Reading a glycosyltransferase surface with a nanobody

A tryptophan lies in one helix of the site studied here, offering both a broad ring and a hydrogen-bond donor among mostly charged neighbors. The target is a bacterial family 2 glycosyltransferase, possibly a single domain of it, and the binder is a nanobody of 116 residues.

Target sequence: MKTLTIFTPSYNRAYCLHKCYESLCKQSYKDFDWLIIDDGSTDNTKELVEKWCTRNNGFSIRYIYKNNGGLHTAYNAAIENIETELSMCIDSDDYVPDDGVEKILKFWHKYGSDEYAGIVGLD

Starting nanobody: EVQLVESGGGLVQAGGSLRLFCAASGFTLSDDSVAWLRQAPGKRREWVALIYESDEPDYADSVKDRFTISRDNAKNTVSLQMNSLKPEDTAIYFCARYGDDDKDLWGQGTQVTVSS

Modelled complex:
Amino acid sequence: MKTLTIFTPSYNRAYCLHKCYESLCKQSYKDFDWLIIDDGSTDNTKELVEKWCTRNNGFSIRYIYKNNGGLHTAYNAAIENIETELSMCIDSDDYVPDDGVEKILKFWHKYGSDEYAGIVGLD
Amino acid sequence: EVQLVESGGGLVQAGGSLRLFCAASGFTLSDDSVAWLRQAPGKRREWVALIYESDEPDYADSVKDRFTISRDNAKNTVSLQMNSLKPEDTAIYFCARYGDDDKDLWGQGTQVTVSS
């Protein structure tokens, strides 16, 4: 099991979601998986994500479609589907710096404890 | 200052071809991912073709094998060759640049109309 789940709520973001994908592909450290919660998209988001799932990315991609309910419902769906020690939200129109996962995991290993799971943000 | 400008749109009969260009001024495209998007009347914007930073392309299934995205670093452009055009391809076509500098840029769009 990976240490980190990066999750991304998405609604009609096929036009920009690849920025996030490319940033994850460039991570120096791949101890994470990516969870995309599609909050009811009507564009071709699903098709785009499915193309990435056929690639050897060094991390797995999970895609969960749900009827549109707004950002809070997508967050709840993500949390219900995360089993990793850490989770982090990345917006569908954003990206992770090349060493972002490495920095998060170094911080967690230095300061983390068995008493809690965490959600962290990078910007 | 910095901008993207699309060109090459027009009216064409079904089965015809067009080549769209996305030209950057004020910055260099060579290390950026670029997407061609389209929006038909009454529909949401959809991605059509992507050229990743690695120069690998991806295409929507609706245009695969008919459209080709390519980068020309000498001209600071990305182009979309569109062959075997169908009336369903009628839309405003936009290029979008995604760089490491937190500034996503979009052009104004170029109209493509495919008559039956």

All structures and binding outcomes here are computed estimates, and none has been measured. Residues are numbered sequentially along each chain, without an antibody numbering scheme. Each round mutates the nanobody and compares it with the reference, the best design so far, which is initially the starting sequence.

Round 1 makes Tyr52Glu in CDR2. The tyrosine packs against the target's Tyr21, Glu22 and Arg55 and hydrogen-bonds to its Trp52. Predicted affinity decreases sharply, and the model finds no reliable binding arrangement. Glutamate gives up the ring and would bring negative charge close to Glu22, both probably costly.

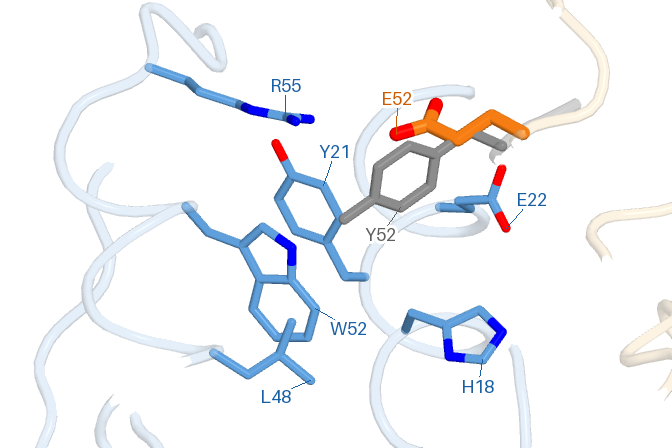
Tyr52Glu near the target's Tyr21, Glu22 and Trp52, with the old side chain gray, the new one orange and target residues blue. Dashes in these pictures mark polar contacts in a single prediction; the text goes by what most predictions agree on, which may be fewer bonds.

Round 2 combines Leu50Glu + Tyr98Leu. Leu50, in CDR2, rests on the target's His18, while Tyr98, in CDR3, packs on Cys16 and His18 and hydrogen-bonds to the Tyr15 backbone. The predicted loss is large, with no dependable placement. Burying a charge at position 50 is a plausible cause, though the two effects cannot be separated.

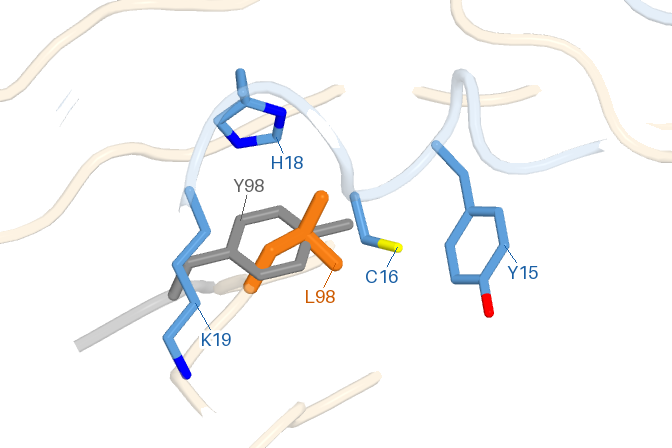
Tyr98Leu beside the target's Tyr15, Cys16, His18 and Lys19.

Round 3 revisits that tyrosine with Pro57Thr + Tyr98Val, where the CDR2 proline only grazes the target's Arg55. Predicted affinity is about unchanged. Thr57 remains peripheral, Val98 packs on the target's Cys16 and Lys19, and the binder's Asp104 loses its salt bridge to Lys19. The ring and hydroxyl at position 98 appear replaceable.

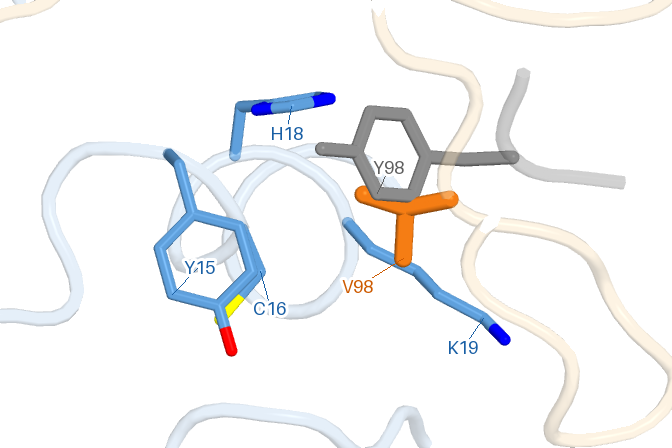
Tyr98Val with the target's Cys16, His18 and Lys19.

Round 4 tries Tyr59Ile + Asp100Ala. Tyr59 hydrogen-bonds through its backbone to the target's Lys51, and Asp100 forms a salt bridge with Lys26. The variant comes out behind in the prediction. Ile59 keeps the backbone bond, while Ala100 merely brushes the target's Tyr95. The missing salt bridge may explain the loss, but neither mutation is tested alone.

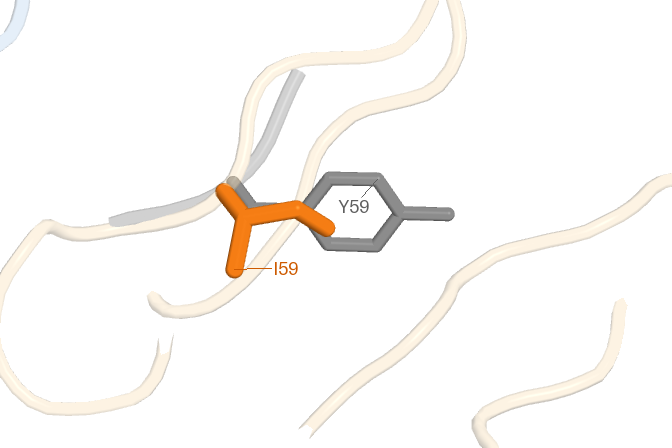
Close-up of Tyr59Ile, with no target residue near enough to draw.

Round 5 makes Pro57Asp, at the proline that skims the target's Arg55. Predicted affinity holds level. Despite the opposite charges, Asp57 forms no salt bridge with Arg55, probably because the side chain is poorly placed to reach it.

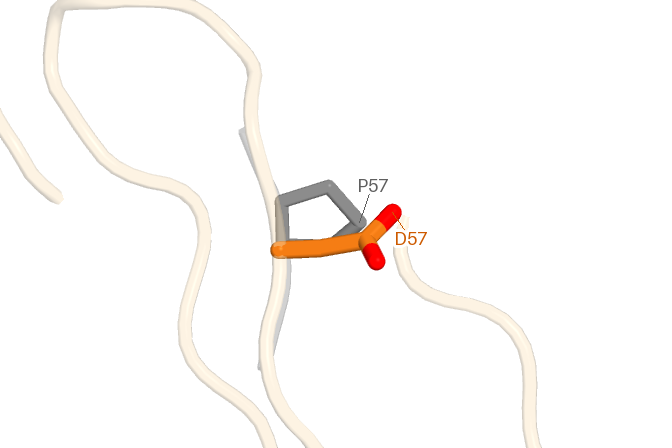
Close-up of Pro57Asp, with no target residue in range.

Round 6 applies Tyr52Thr to the ring that meets the target's Tyr21, Glu22, Trp52 and Arg55. The variant is far less likely to bind, by the model, and cannot be positioned with confidence. Threonine is neutral, so charge alone seems an insufficient explanation for round 1. The tyrosine's reach and packing surface probably matter.

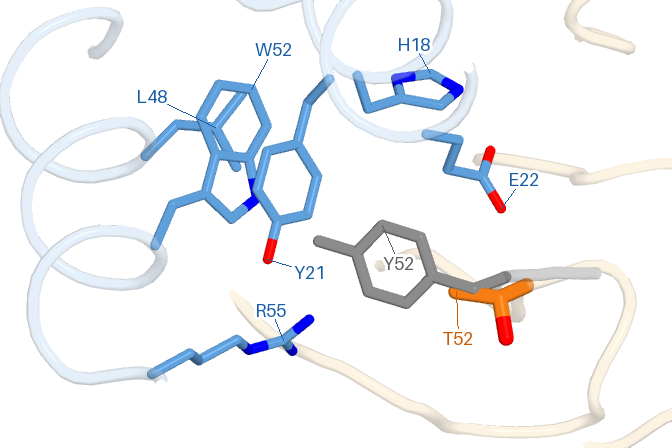
Tyr52Thr facing the target's Tyr21, Glu22, Trp52 and Arg55.

Round 7 pairs Leu50Gln + Glu56Ile in CDR2. The leucine lies against the target's His18, and the glutamate has only glancing contact with Arg55. Predicted affinity is much lower, and no convincing complex emerges. Both polar replacements of Leu50 accompany large predicted losses, suggesting a need for nonpolar packing, although each comes with another mutation.

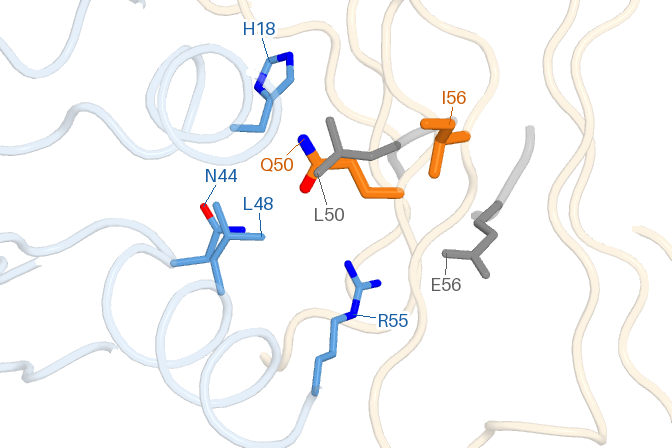
Leu50Gln + Glu56Ile with the target's His18, Leu48 and Arg55.

Round 8 shortens that same glutamate near the target's Arg55 with Glu56Asp. The prediction is essentially the same. Asp56 makes no lasting contact with the target, so the longer side chain apparently contributes little.

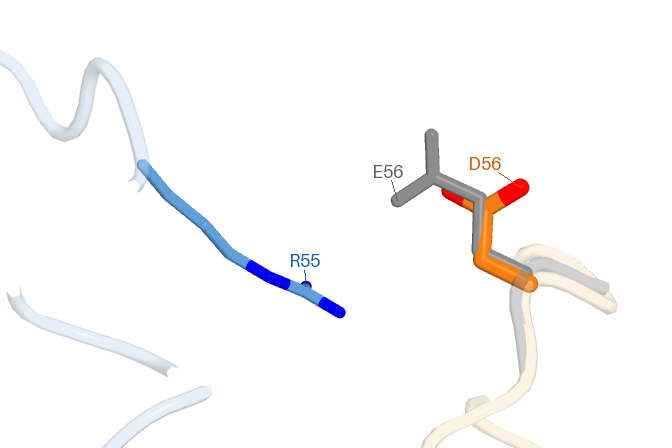
Glu56Asp and the target's Arg55.

Round 9 introduces Leu29Phe in CDR1, where the leucine has no regular contact with the target. Predicted affinity decreases. Phe29 also stays clear of the target, so the contacts do not explain the result.

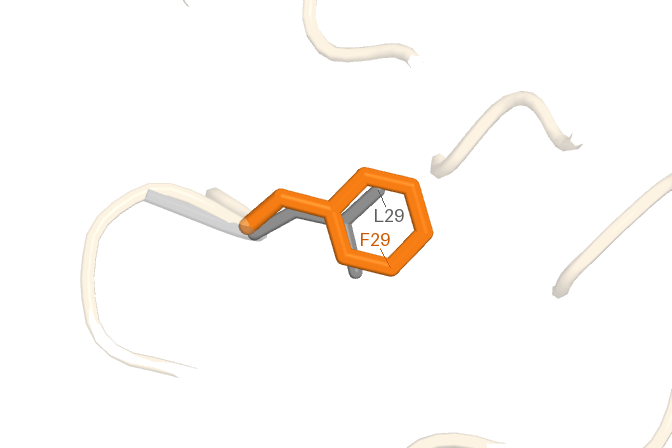
Close-up of Leu29Phe, with no target residue close enough to show.

Round 10 makes Tyr98Glu + Gly99Thr. The tyrosine touches the target's Tyr15, Cys16 and His18, and the glycine grazes Lys19. The result is a predicted loss. Glu98 packs on the target's Lys19 and Asp93 and bonds to Lys19 through its backbone, while Thr99 makes no steady contact. Leaving the Cys16 patch for an acidic neighbor may hurt, as may losing the glycine's flexibility.

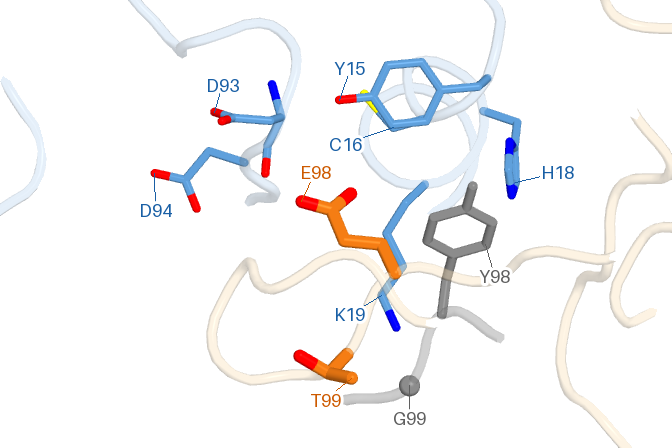
Tyr98Glu + Gly99Thr among the target's Cys16, Lys19 and Asp93.

Round 11 combines Glu56Asp + Tyr98Ile, changing the glutamate beside the target's Arg55 and the tyrosine over Cys16 and His18. Predicted affinity increases, and this design becomes the reference. Asp56 has no steady target contact, whereas Ile98 packs on the target's Tyr15, Cys16 and Lys19. The binder's Leu50 gains contact with the target's Leu48, and Asp104 loses its bridge to Lys19. Since Glu56Asp alone is neutral, the isoleucine probably supplies the gain, filling this patch more fully than valine.

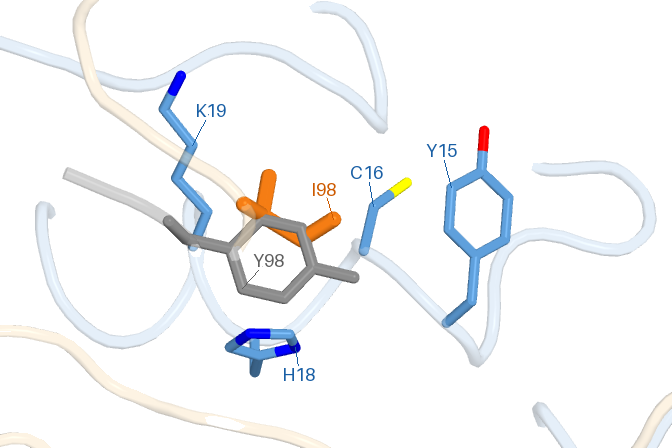
Tyr98Ile against the target's Tyr15, Cys16, His18 and Lys19.

Round 12 makes Ala35Val in CDR1, where the alanine scarcely reaches the target's His18. Predicted affinity is higher, and the mutation joins the reference. Val35 packs on the histidine ring, and the binder's Glu53 now packs on the target's Glu22. The added methyl groups likely fill a small gap at His18.

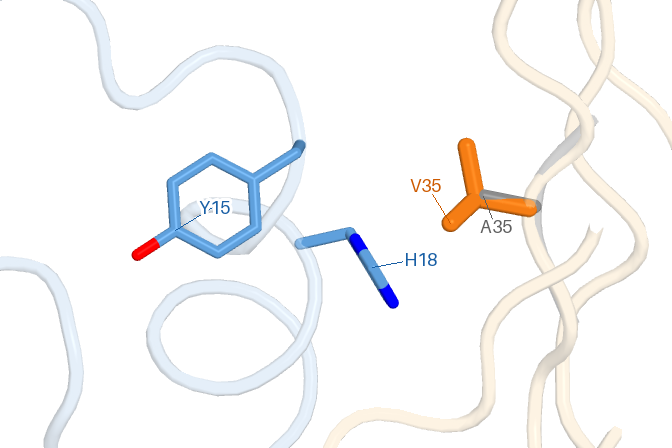
Ala35Val next to the target's Tyr15 and His18.

Round 13 tests Tyr52Glu + Ile98Tyr. In this reference, Tyr52 packs on the target's Glu22 and bonds to Trp52, while Ile98 contacts Tyr15, Cys16, His18 and Lys19. The variant falls far behind in the prediction, with no trustworthy binding geometry. Tyr52Glu does this by itself in round 1, so it is probably sufficient here too.

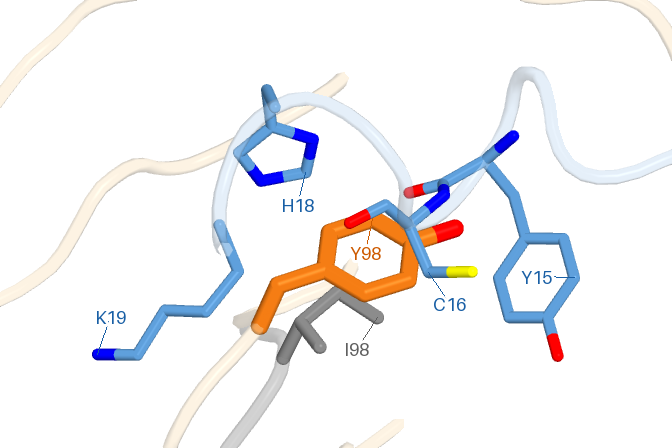
Ile98Tyr by the target's Tyr15, Cys16, His18 and Lys19.

Round 14 makes Ser33Asp + Glu53Asp. Ser33, in CDR1, hydrogen-bonds to the target's His18 and Glu22. Glu53, in CDR2, packs on Glu22, bonds to it through the backbone and forms a salt bridge with Lys26. Predicted affinity drops steeply. Asp33 still touches His18 and Asp53 keeps the salt bridge, but their hydrogen bonds are gone and both carboxylates lie near Glu22. Repulsion in place of hydrogen bonding is the likely reason.

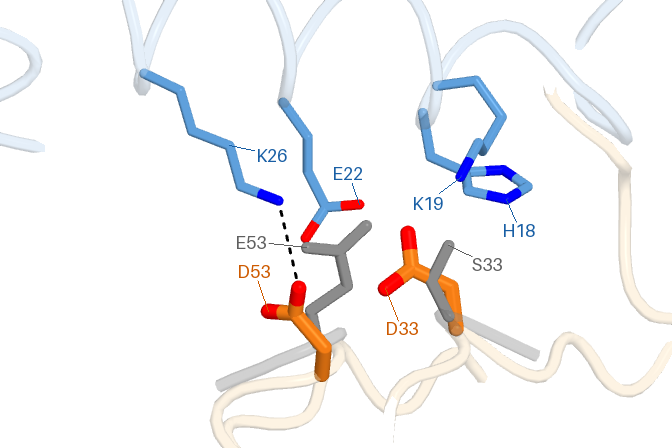
Ser33Asp + Glu53Asp around the target's His18, Glu22 and Lys26.

Round 15 pairs Ser33Gly + Tyr59Glu, replacing the serine bonded to the target's His18 and Glu22 and the tyrosine whose backbone meets Lys51. A large predicted loss follows, and the binder's placement becomes uncertain. Like aspartate, glycine lacks the serine's hydroxyl, which may be the shared cause, though the new charge at position 59 could contribute.

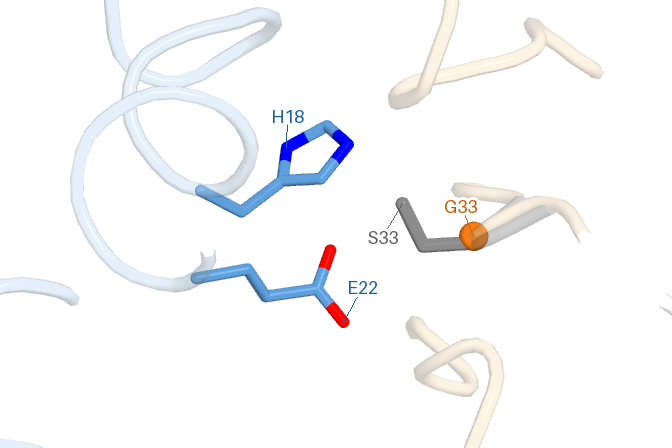
Ser33Gly near the target's His18 and Glu22.

Round 16 tries Asp100Leu + Asp104Asn in CDR3. By now Asp100 only brushes the target's Lys19 and Tyr95, and Asp104 skims Tyr15. The variant is less likely to bind, by the model. Leu100 packs on Tyr95 and Asn104 remains marginal, so the contacts offer no clear cause.

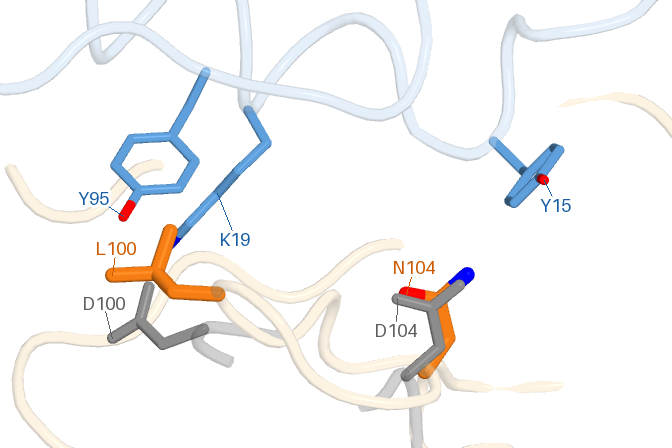
Asp100Leu + Asp104Asn with the target's Tyr15, Lys19 and Tyr95.

Round 17 makes Pro57Ile + Asp100Arg. The proline lightly touches the target's Arg55, and the aspartate its Lys19 and Tyr95. The pair comes out ahead in the prediction and is carried forward. Ile57 hydrogen-bonds through its backbone to Arg55. Arg100 packs on Tyr95 and forms a salt bridge with the target's Asp98, despite the nearby positive charge of Lys26, and the binder's Gly99 gains a backbone bond to Lys19. Arginine offers a charge pairing that alanine and leucine cannot, but either mutation could account for the gain.

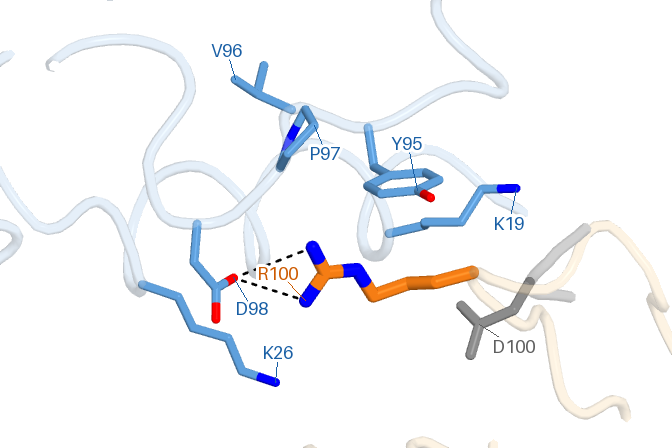
Asp100Arg among the target's Lys26, Tyr95 and Asp98.

Round 18 makes Tyr59His, at the residue whose backbone bonds to the target's Lys51. Predicted affinity barely moves, and the reference stays. His59 preserves that bond, which does not appear to require tyrosine in particular.

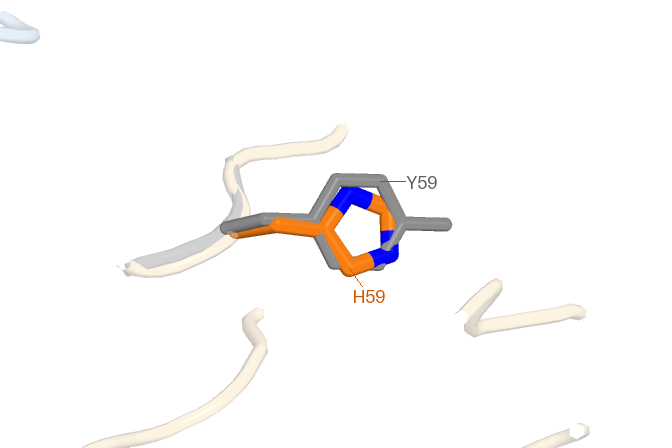
Close-up of Tyr59His, with no target residue near enough to appear.

Round 19 combines Tyr52Met + Gly99Gln. The tyrosine packs on the target's Tyr21 and Glu22 and bonds to Trp52, and the glycine's backbone bonds to Lys19. Predicted affinity is far lower, with no well-defined complex. Methionine lacks the ring and hydroxyl, consistent with the other losses at position 52, although replacing the glycine may also distort CDR3.

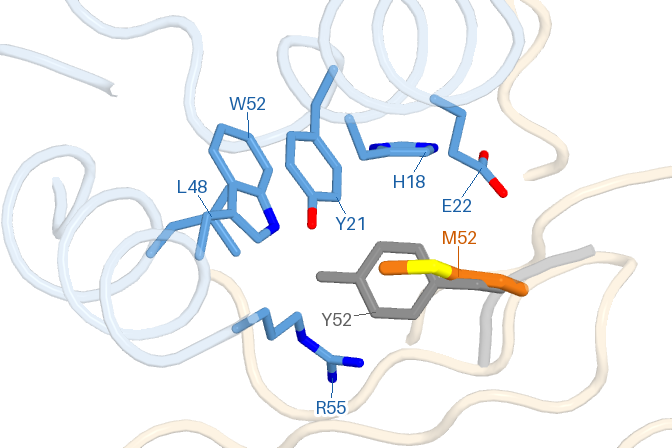
Tyr52Met opposite the target's Tyr21, Glu22 and Trp52.

The best design is that of round 17, carrying Ala35Val + Glu56Asp + Pro57Ile + Tyr98Ile + Asp100Arg. Its predicted affinity is far higher than that of the starting nanobody, and its interface is modelled with confidence.

Final nanobody: EVQLVESGGGLVQAGGSLRLFCAASGFTLSDDSVVWLRQAPGKRREWVALIYESDDIDYADSVKDRFTISRDNAKNTVSLQMNSLKPEDTAIYFCARIGRDDKDLWGQGTQVTVSS

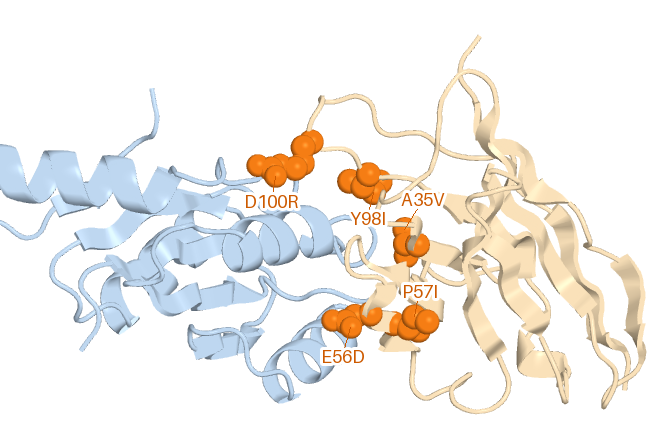
The final complex, with the target pale blue, the binder pale orange and the side chains that differ from the start as orange spheres.

The predictions favor a binder that keeps tyrosine at position 52, against the target's Tyr21, Glu22 and Trp52, and covers the patch from Tyr15 to Lys19 with nonpolar side chains: valine at 35, leucine at 50 and isoleucine at 98. Around this core they favor serine at 33 for the target's Glu22 and glutamate at 53 for Lys26. Arginine at 100, reaching the target's Tyr95 and Asp98, is favored together with isoleucine at 57. The binder's Asp56 and Asp58 pair with the target's Arg55 in the final model, while the framework residues Leu37, Arg44, Trp47, Asp61 and Trp106 make contacts that no round tests.

The clearest thing to avoid is replacing Tyr52. On the evidence of paired mutations, the predictions also disfavor polar residues at 50, extra negative charge beside the target's Glu22, and giving up Ser33 or Gly99. Phenylalanine at 29 carries a predicted cost even without touching the target. Position 57 and conservative changes at 56 and 59 allow the most freedom.